# Changes to a nanobody against a YjcQ family protein

The target is a YjcQ family protein from Acidaminococcus massiliensis: MDNIRIIYRILSVLNSSMDTETFDERSLSPETLGITRARLLSLMRMLIQGGLVEGISVDVDTDGHFLVSKGRPRITLKGLDRLYPHDDYEKPKPNPLYTHGI

The starting nanobody, numbered sequentially along its chain, is: QVQLQESGGGLVQAGGSLRLSCAAAGRVDDISAVGWFRQAPGKEREFVGTMHLWVPGTYYADSVKGRFIISRDNAKNTVYLQMNSLKPEDTAVYYCAAIALDESTGRARLYWGQGTQVTVSS

Here is the predicted structure of the unmutated complex.
Amino acid sequence: MDNIRIIYRILSVLNSSMDTETFDERSLSPETLGITRARLLSLMRMLIQGGLVEGISVDVDTDGHFLVSKGRPRITLKGLDRLYPHDDYEKPKPNPLYTHGI
Amino acid sequence: QVQLQESGGGLVQAGGSLRLSCAAAGRVDDISAVGWFRQAPGKEREFVGTMHLWVPGTYYADSVKGRFIISRDNAKNTVYLQMNSLKPEDTAVYYCAAIALDESTGRARLYWGQGTQVTVSS
Repeated sequence: MDNIRIIYRILSVLNSSMDTETFDERSLSPETLGITRARLLSLMRMLIQGGLVEGISVDVDTDGHFLVSKGRPRITLKGLDRLYPHDDYEKPKPNPLYTHGI
Repeated sequence: QVQLQESGGGLVQAGGSLRLSCAAAGRVDDISAVGWFRQAPGKEREFVGTMHLWVPGTYYADSVKGRFIISRDNAKNTVYLQMNSLKPEDTAVYYCAAIALDESTGRARLYWGQGTQVTVSS
């Protein structure tokens, strides 16, 4: 599974999780995504640094170990823009499958 | 990259039931949600319900809540709309829709089926 697909799934899971009171971490586990823990944390760090995800931090210490803060990851407005459908005419449309209940 | 085909529409008497199917083909693993919309003549397309696939959940418009049930058969890549206690005001063309990754852009894209007619007679 390539990085574009993993990123899309991470953002989609975080979007759907806004409708639940608790976050099920198994929805984003390395096993569920079919990737290594190191790849997952690297992608999360890029998404956080890029402003698409917030609520936690992912850092790398001088020994190369990942440091993950406590908390619940959340999608940002910038991340939601990646989930809004884009047609061939370059006008973003509301996502009708995710906008109900908001 | 994703093709959707509805089936199961037809004529049914008020109070009756009907099950619509939405079969997905193509890059089905990229689909994150599937839903149903309907459009009656002279009206705007309206939301009926949606199923989120990666964090399970179903959500319905108030007008159909308790009467319509969305379900899925993963082995057949098919989503169903079970419509119970049908009323004449449920008469419409029903469309299946899916939101999925468009690999060429890295963004979401909305895919639509062709629609299936449901007619509820009194």

Every structure and outcome here is a computed prediction, and no affinity has been measured.

## D30S + E103I

What happens with D30S + E103I, when the binder's D30 in CDR1 and E103 in CDR3 both form salt bridges with target R5?

The candidate is much less likely to bind, by the model, and finds no reliable pose. Losing both acidic partners of R5 is the probable cause, though their separate shares are unknown. The starting design remains the running best.

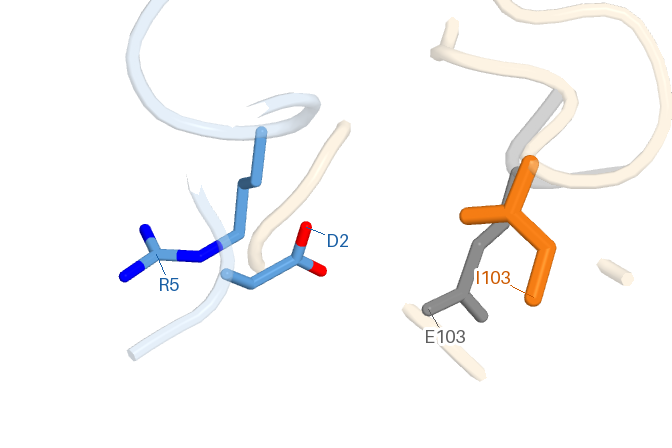
E103I is shown near target D2 and R5, with the old side chain gray, the new one orange and target residues blue. Throughout, dashed lines are the polar contacts of just the one model drawn; some don't hold up in repeat predictions, and the text doesn't count them.

## L101I + R109S

In CDR3, L101 rests against target I4, R5 and Y8, while R109 only grazes target P85. How does L101I + R109S fare?

The model finds binding far less likely and cannot place the nanobody with confidence. Isoleucine branches closer to the backbone than leucine and may fit this helix poorly, but R109S could also contribute.

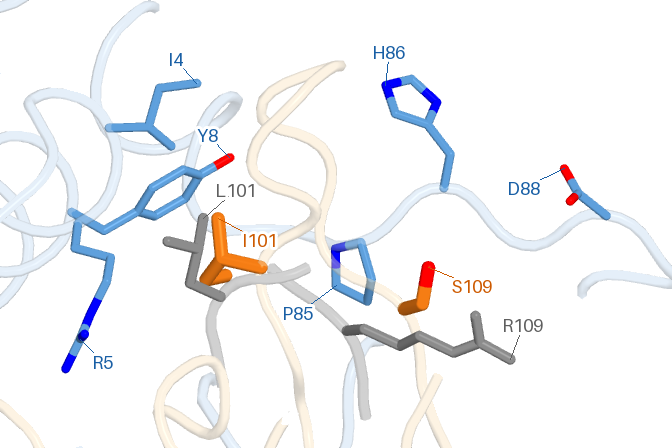
L101I and R109S appear with target I4, R5, Y8 and P85.

## I99M

What does I99M do in CDR3, where isoleucine lies against target N95, L97 and Y98?

This candidate is more likely to bind, by the model, and becomes the running best. M99 keeps N95 and Y98 and trades L97 for target P85, while binder R107 stops leaning on target D81. A longer, flexible nonpolar side chain probably spans this part of the surface more easily.

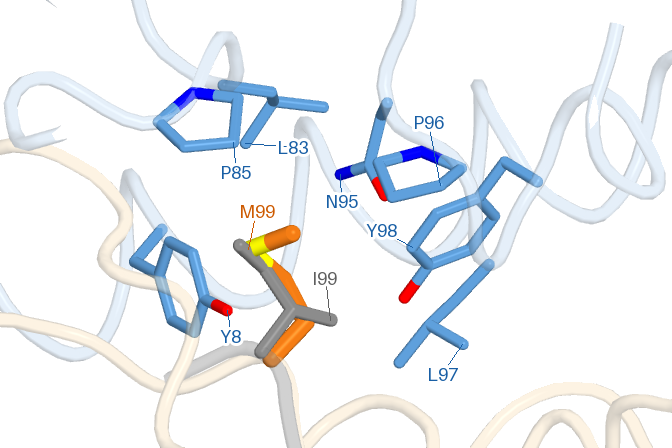
I99M is shown among target P85, N95, L97 and Y98.

## S32F + A33V + V34I

In CDR1, S32 hydrogen-bonds to target Y8 and Y98, A33 nestles against target L97 and Y98, and V34 brushes L97. What comes of S32F + A33V + V34I?

Binding becomes much less likely in the model, with no dependable pose. Phenylalanine removes the serine hydroxyl and all three changes add bulk, so lost hydrogen bonds and crowding are both plausible.

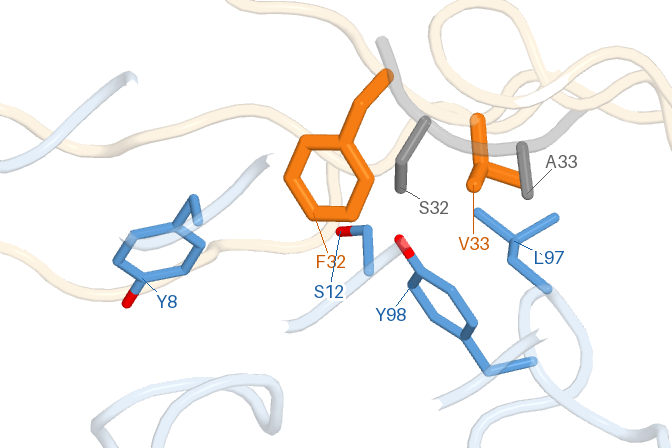
S32F and A33V are drawn with target Y8, S12, L97 and Y98.

## A33T + E103R + T105I

Binder A33 contacts target L97 and Y98, E103 pairs with target R5 close to target D2, and T105 in CDR3 has no stable contact. Where does A33T + E103R + T105I lead?

By the model, it is less likely to bind than the running best. R103 gains a salt bridge to D2 but puts positive charge beside R5. T33 only skims target S12, I105 finds no partner, and binder H52 loses its hydrogen bond to target S16. Together with the earlier E103I candidate, this suggests that an acid suits position 103, although neither isolates the change.

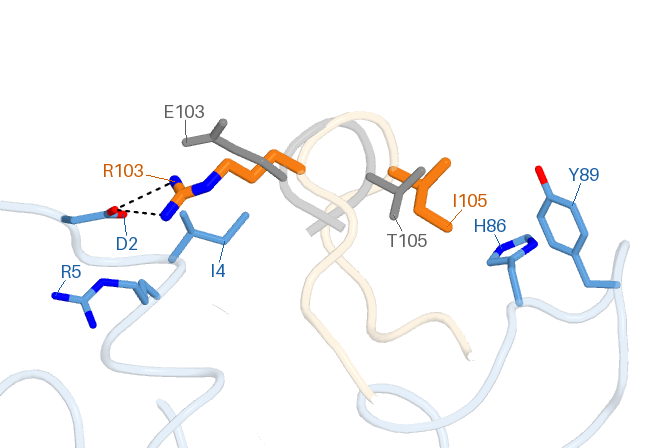
E103R and T105I appear with target D2, I4, R5, H86 and Y89.

## S32N

How does S32N alone affect the CDR1 site where serine hydrogen-bonds to target Y8 and Y98?

The model rates the candidate far less likely to bind and gives it no trustworthy pose. Asparagine can also hydrogen-bond, so polarity is apparently not enough. The site seems to need serine's small size or exact geometry.

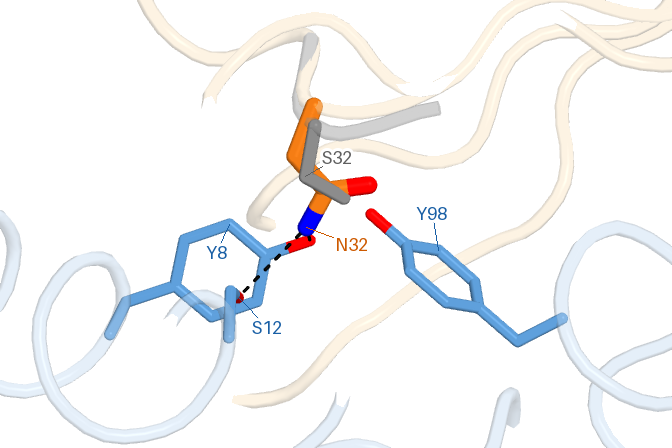
S32N is shown beside target Y8, S12 and Y98.

## H52L + D102R

H52 in CDR2 touches target S16 and Y98 and hydrogen-bonds to S16 and the target's L97 backbone, while D102 in CDR3 has no lasting contact. What does H52L + D102R bring?

Predicted binding is much less likely, and no convincing pose emerges. Leucine lacks histidine's flat ring and polar atoms, which may explain this, but the charge reversal at 102 could also disturb CDR3.

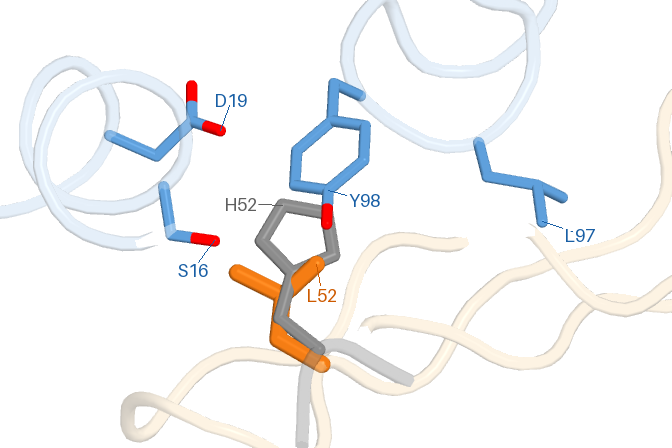
H52L is overlaid on the running best's pose, with target S16, D19, L97 and Y98.

## H52N + M99K

What follows from H52N + M99K, given that binder H52 engages target S16, L97 and Y98, and binder M99 meets target P85, N95 and Y98?

The pair makes binding less likely, according to the model. N52 keeps the S16 hydrogen bond and adds one to the target's G101 backbone. K99 lies against target L83, Y98 and I102 and bonds to the I102 backbone, while binder A33 loses L97 and Y98. The target's tail seems to rearrange, perhaps because a ring is gone or because a charge enters a largely nonpolar spot.

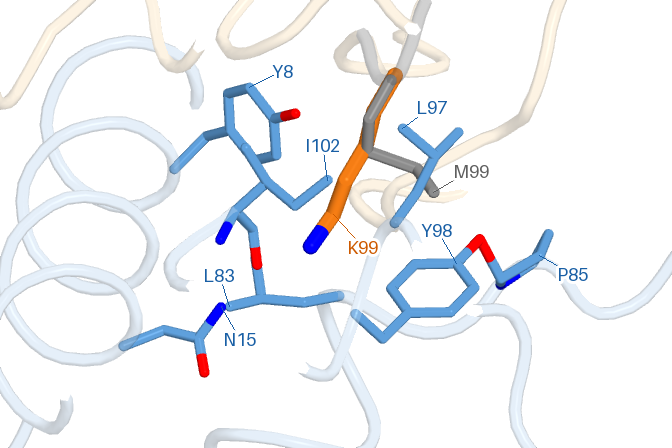
M99K is drawn among target L83, P85, L97, Y98 and I102.

## W54F + T105I

W54 in CDR2 covers target Y8, R9 and S12, and binder T105 has no regular partner. What is the effect of W54F + T105I?

This candidate is less likely to bind, by the model. F54 touches the same residues and I105 stays unengaged, but binder A108 loses its backbone hydrogen bond with target R82. The smaller ring may cover the helix less fully, or T105I, present in an earlier setback too, may unsettle CDR3.

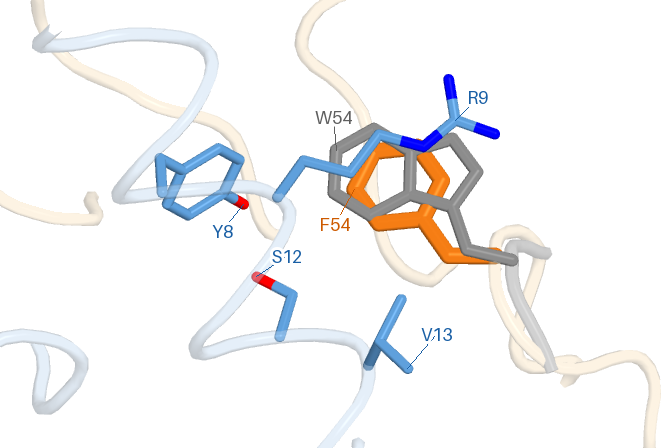
W54F appears against target Y8, R9, S12 and V13.

## A33V + H52F

How does A33V + H52F compare, with binder A33 against target L97 and Y98 and binder H52 bonded to target S16 and L97?

The model finds it about as likely to bind, so the running best stands. V33 and F52 both meet S16, the valine only lightly. The hydrogen bonds from position 52 vanish, while binder W54 gains target V13 and S27. An aromatic ring may be enough at 52, or the gains may simply offset the losses.

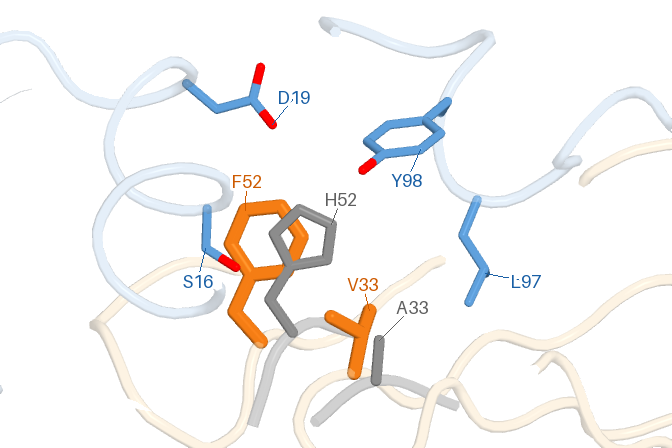
H52F and A33V are shown with target S16, D19, L97 and Y98.

## R27N

R27 in CDR1 sits near another positive residue, target R5. What does R27N do?

The modelled likelihood of binding is essentially unchanged, and the change is not kept. N27 has no consistent contact, and binder A108 loses its backbone bond with target R82. Any repulsion from R27 was probably mild.

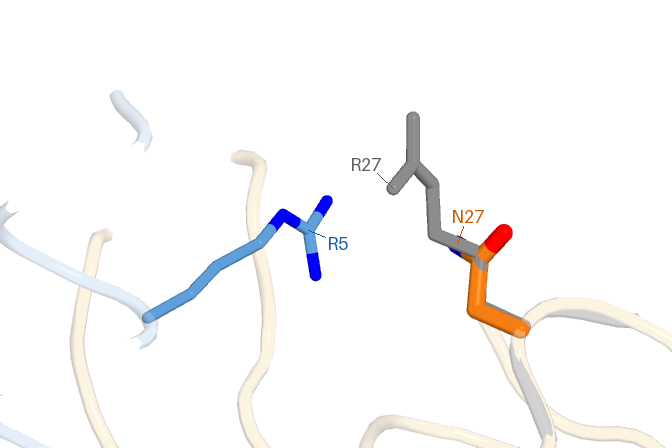
R27N is drawn near target R5.

## A100G

What about A100G in CDR3, where alanine just brushes target Y8?

Binding is about equally likely, by the model, so alanine stays. The backbones of binder G100, D30 and M99 gain hydrogen bonds to Y8, while binder S32 no longer presses against it. These shifts seem to cancel, and the methyl group appears dispensable.

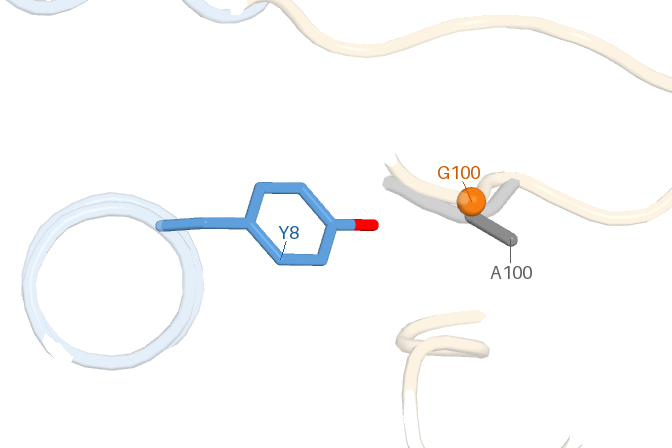
A100G is shown beside target Y8.

## H52Y + Y59H

In CDR2, H52 contacts target S16, L97 and Y98, and Y59 rests on target D19 and H100. How does H52Y + Y59H turn out?

The model makes this candidate more likely to bind, and it becomes the running best. The pose shifts. Y52 lies against target S16, D19, H100 and G101 and hydrogen-bonds to D19 and the H100 backbone, while H59 keeps only H100. Binder W54 gains target V13 and S27, and binder S32 loses its bond to Y98. Tyrosine plausibly helps by combining a ring with a far-reaching hydroxyl, though Y59H may share the credit.

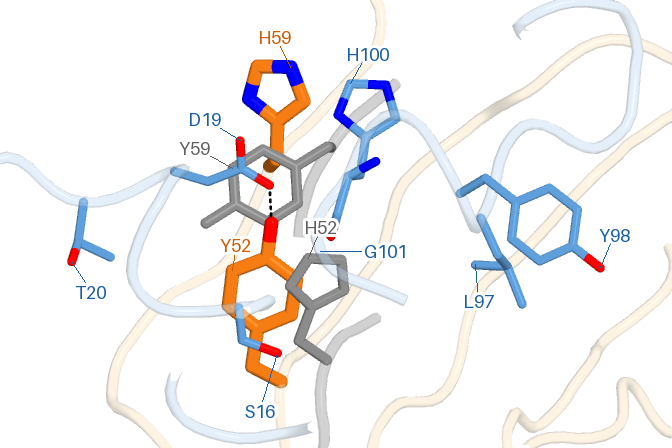
H52Y and Y59H appear with target S16, D19, Y98, H100 and G101.

## Y52I + L110I

Binder Y52 now touches target S16, D19, H100 and G101, while L110 in CDR3 has no persistent contact. What results from Y52I + L110I?

It is far less likely to bind, by the model, and no credible pose is found. This echoes the H52L candidate and suggests that aliphatic side chains cannot replace a ring at 52, although both candidates carry a second change.

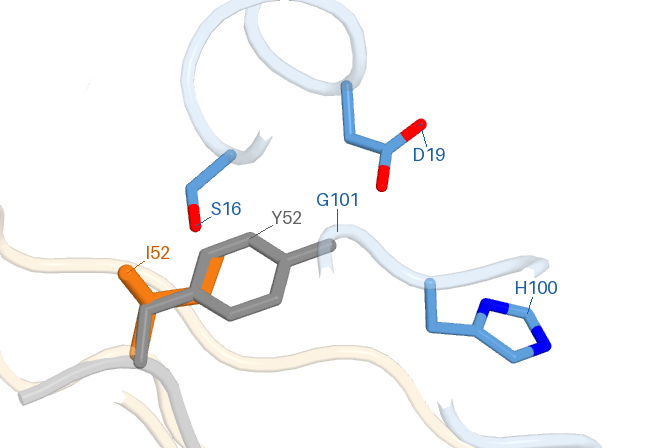
Y52I is overlaid on the running best's pose, with target S16, D19, H100 and G101.

## A33D + H59Y + R107K

Binder A33 grazes target I102, and binder H59 touches target H100. In CDR3, R107 hydrogen-bonds to target H86 and the backbone of target D81, R82 and Y84, close to the positive charge of R82. What happens with A33D + H59Y + R107K?

Binding is more likely in the model, and the candidate takes over as the running best. D33 lies against target Y98 and bonds to it through its backbone, while the restored Y59 has no stable partner. K107 keeps the backbone bonds, settles along target L83, Y84 and P85, and no longer faces the R82 charge. Less repulsion and a better-held Y98 may both help, but no change is isolated.

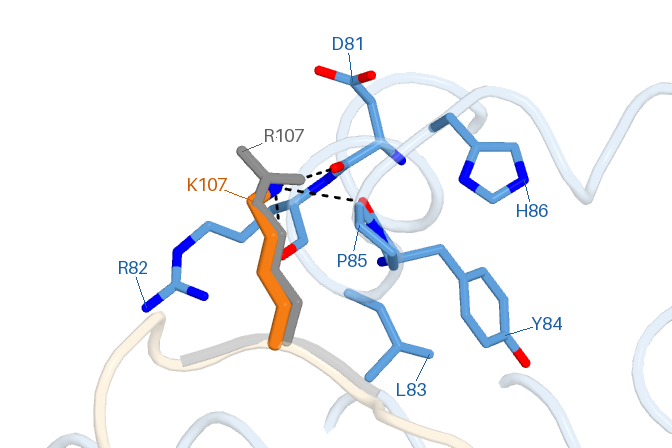
R107K is shown with target D81, R82, L83, Y84, P85 and H86.

## S32Q

Binder S32 hydrogen-bonds to target Y8 at this stage. What does S32Q make of that position?

By the model, the candidate is much less likely to bind. Q32 meets a different patch, target S42, R45 and M46. Binder Y52 loses target S16, L101 loses target I4, and E103 loses its salt bridge to target R5. As with asparagine and phenylalanine, the larger side chain probably cannot fit the original site.

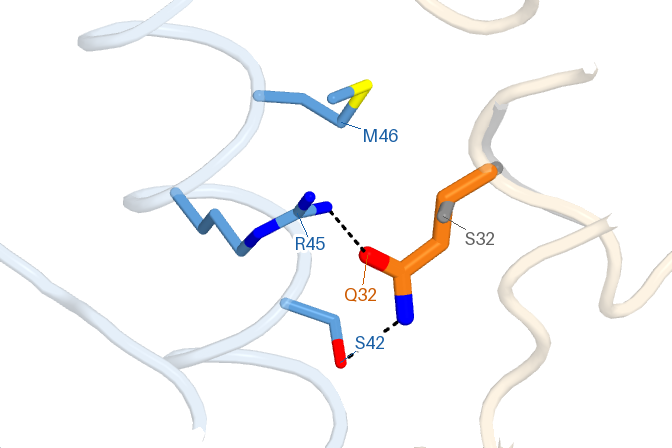
S32Q is drawn with target S42, R45 and M46, with the running best overlaid on the candidate's pose.

## A100F

How does A100F fare, where the binder's alanine makes only slight contact with target Y8?

The model judges binding less likely, and the change is dropped. The nanobody takes a different pose, in which F100 has no steady partner. Since glycine was tolerated, the position probably lacks room for a large ring.

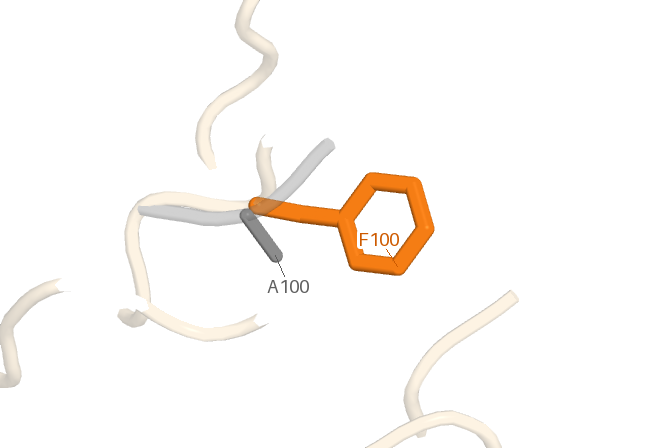
A100F is shown with the running best overlaid on the candidate's pose and no target residue near enough to draw.

## The resulting design

The overall best carries A33D + H52Y + I99M + R107K, with position 59 back at tyrosine. By the model it is far more likely to bind than the start, and its predicted interface is moderately confident.

Its sequence is: QVQLQESGGGLVQAGGSLRLSCAAAGRVDDISDVGWFRQAPGKEREFVGTMYLWVPGTYYADSVKGRFIISRDNAKNTVYLQMNSLKPEDTAVYYCAAMALDESTGKARLYWGQGTQVTVSS

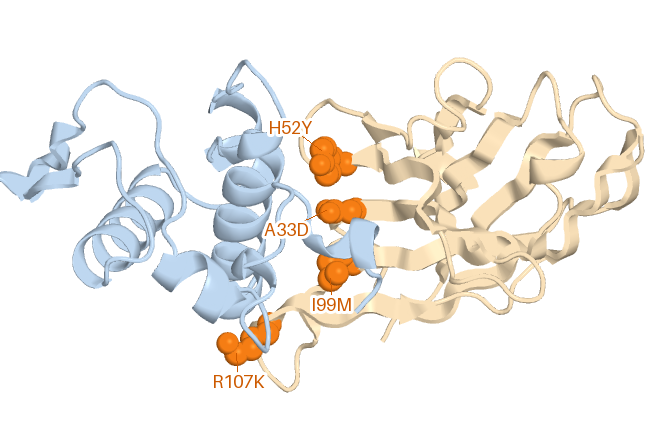
The whole complex is shown with the target pale blue, the binder pale orange and side chains that differ from the start as orange spheres.

## What does this target want from a binder?

Along the target's first helix, the predictions favor acids at binder positions 30 and 103 facing target R5, and a small serine at 32 bonded to target Y8. They also favor keeping binder L101 against target I4, R5 and Y8, and binder W54 across target Y8, R9, S12 and V13. Position 52 appears to need an aromatic ring, preferably tyrosine, which in the final design hydrogen-bonds to target D19 and N95.

Toward the target's other end, the predictions favor methionine at binder 99 beside target L97. Aspartate at 33 against target Y98, and lysine at 107 along the backbone of target D81, R82 and Y84, are favored as part of one combined change.

The clearest things to avoid, by the model, are larger side chains at binder 32 and a bulky ring at 100. Candidates with several changes also argue, less firmly, against aliphatic residues at 52, lysine at 99 and removing the acids that face target R5.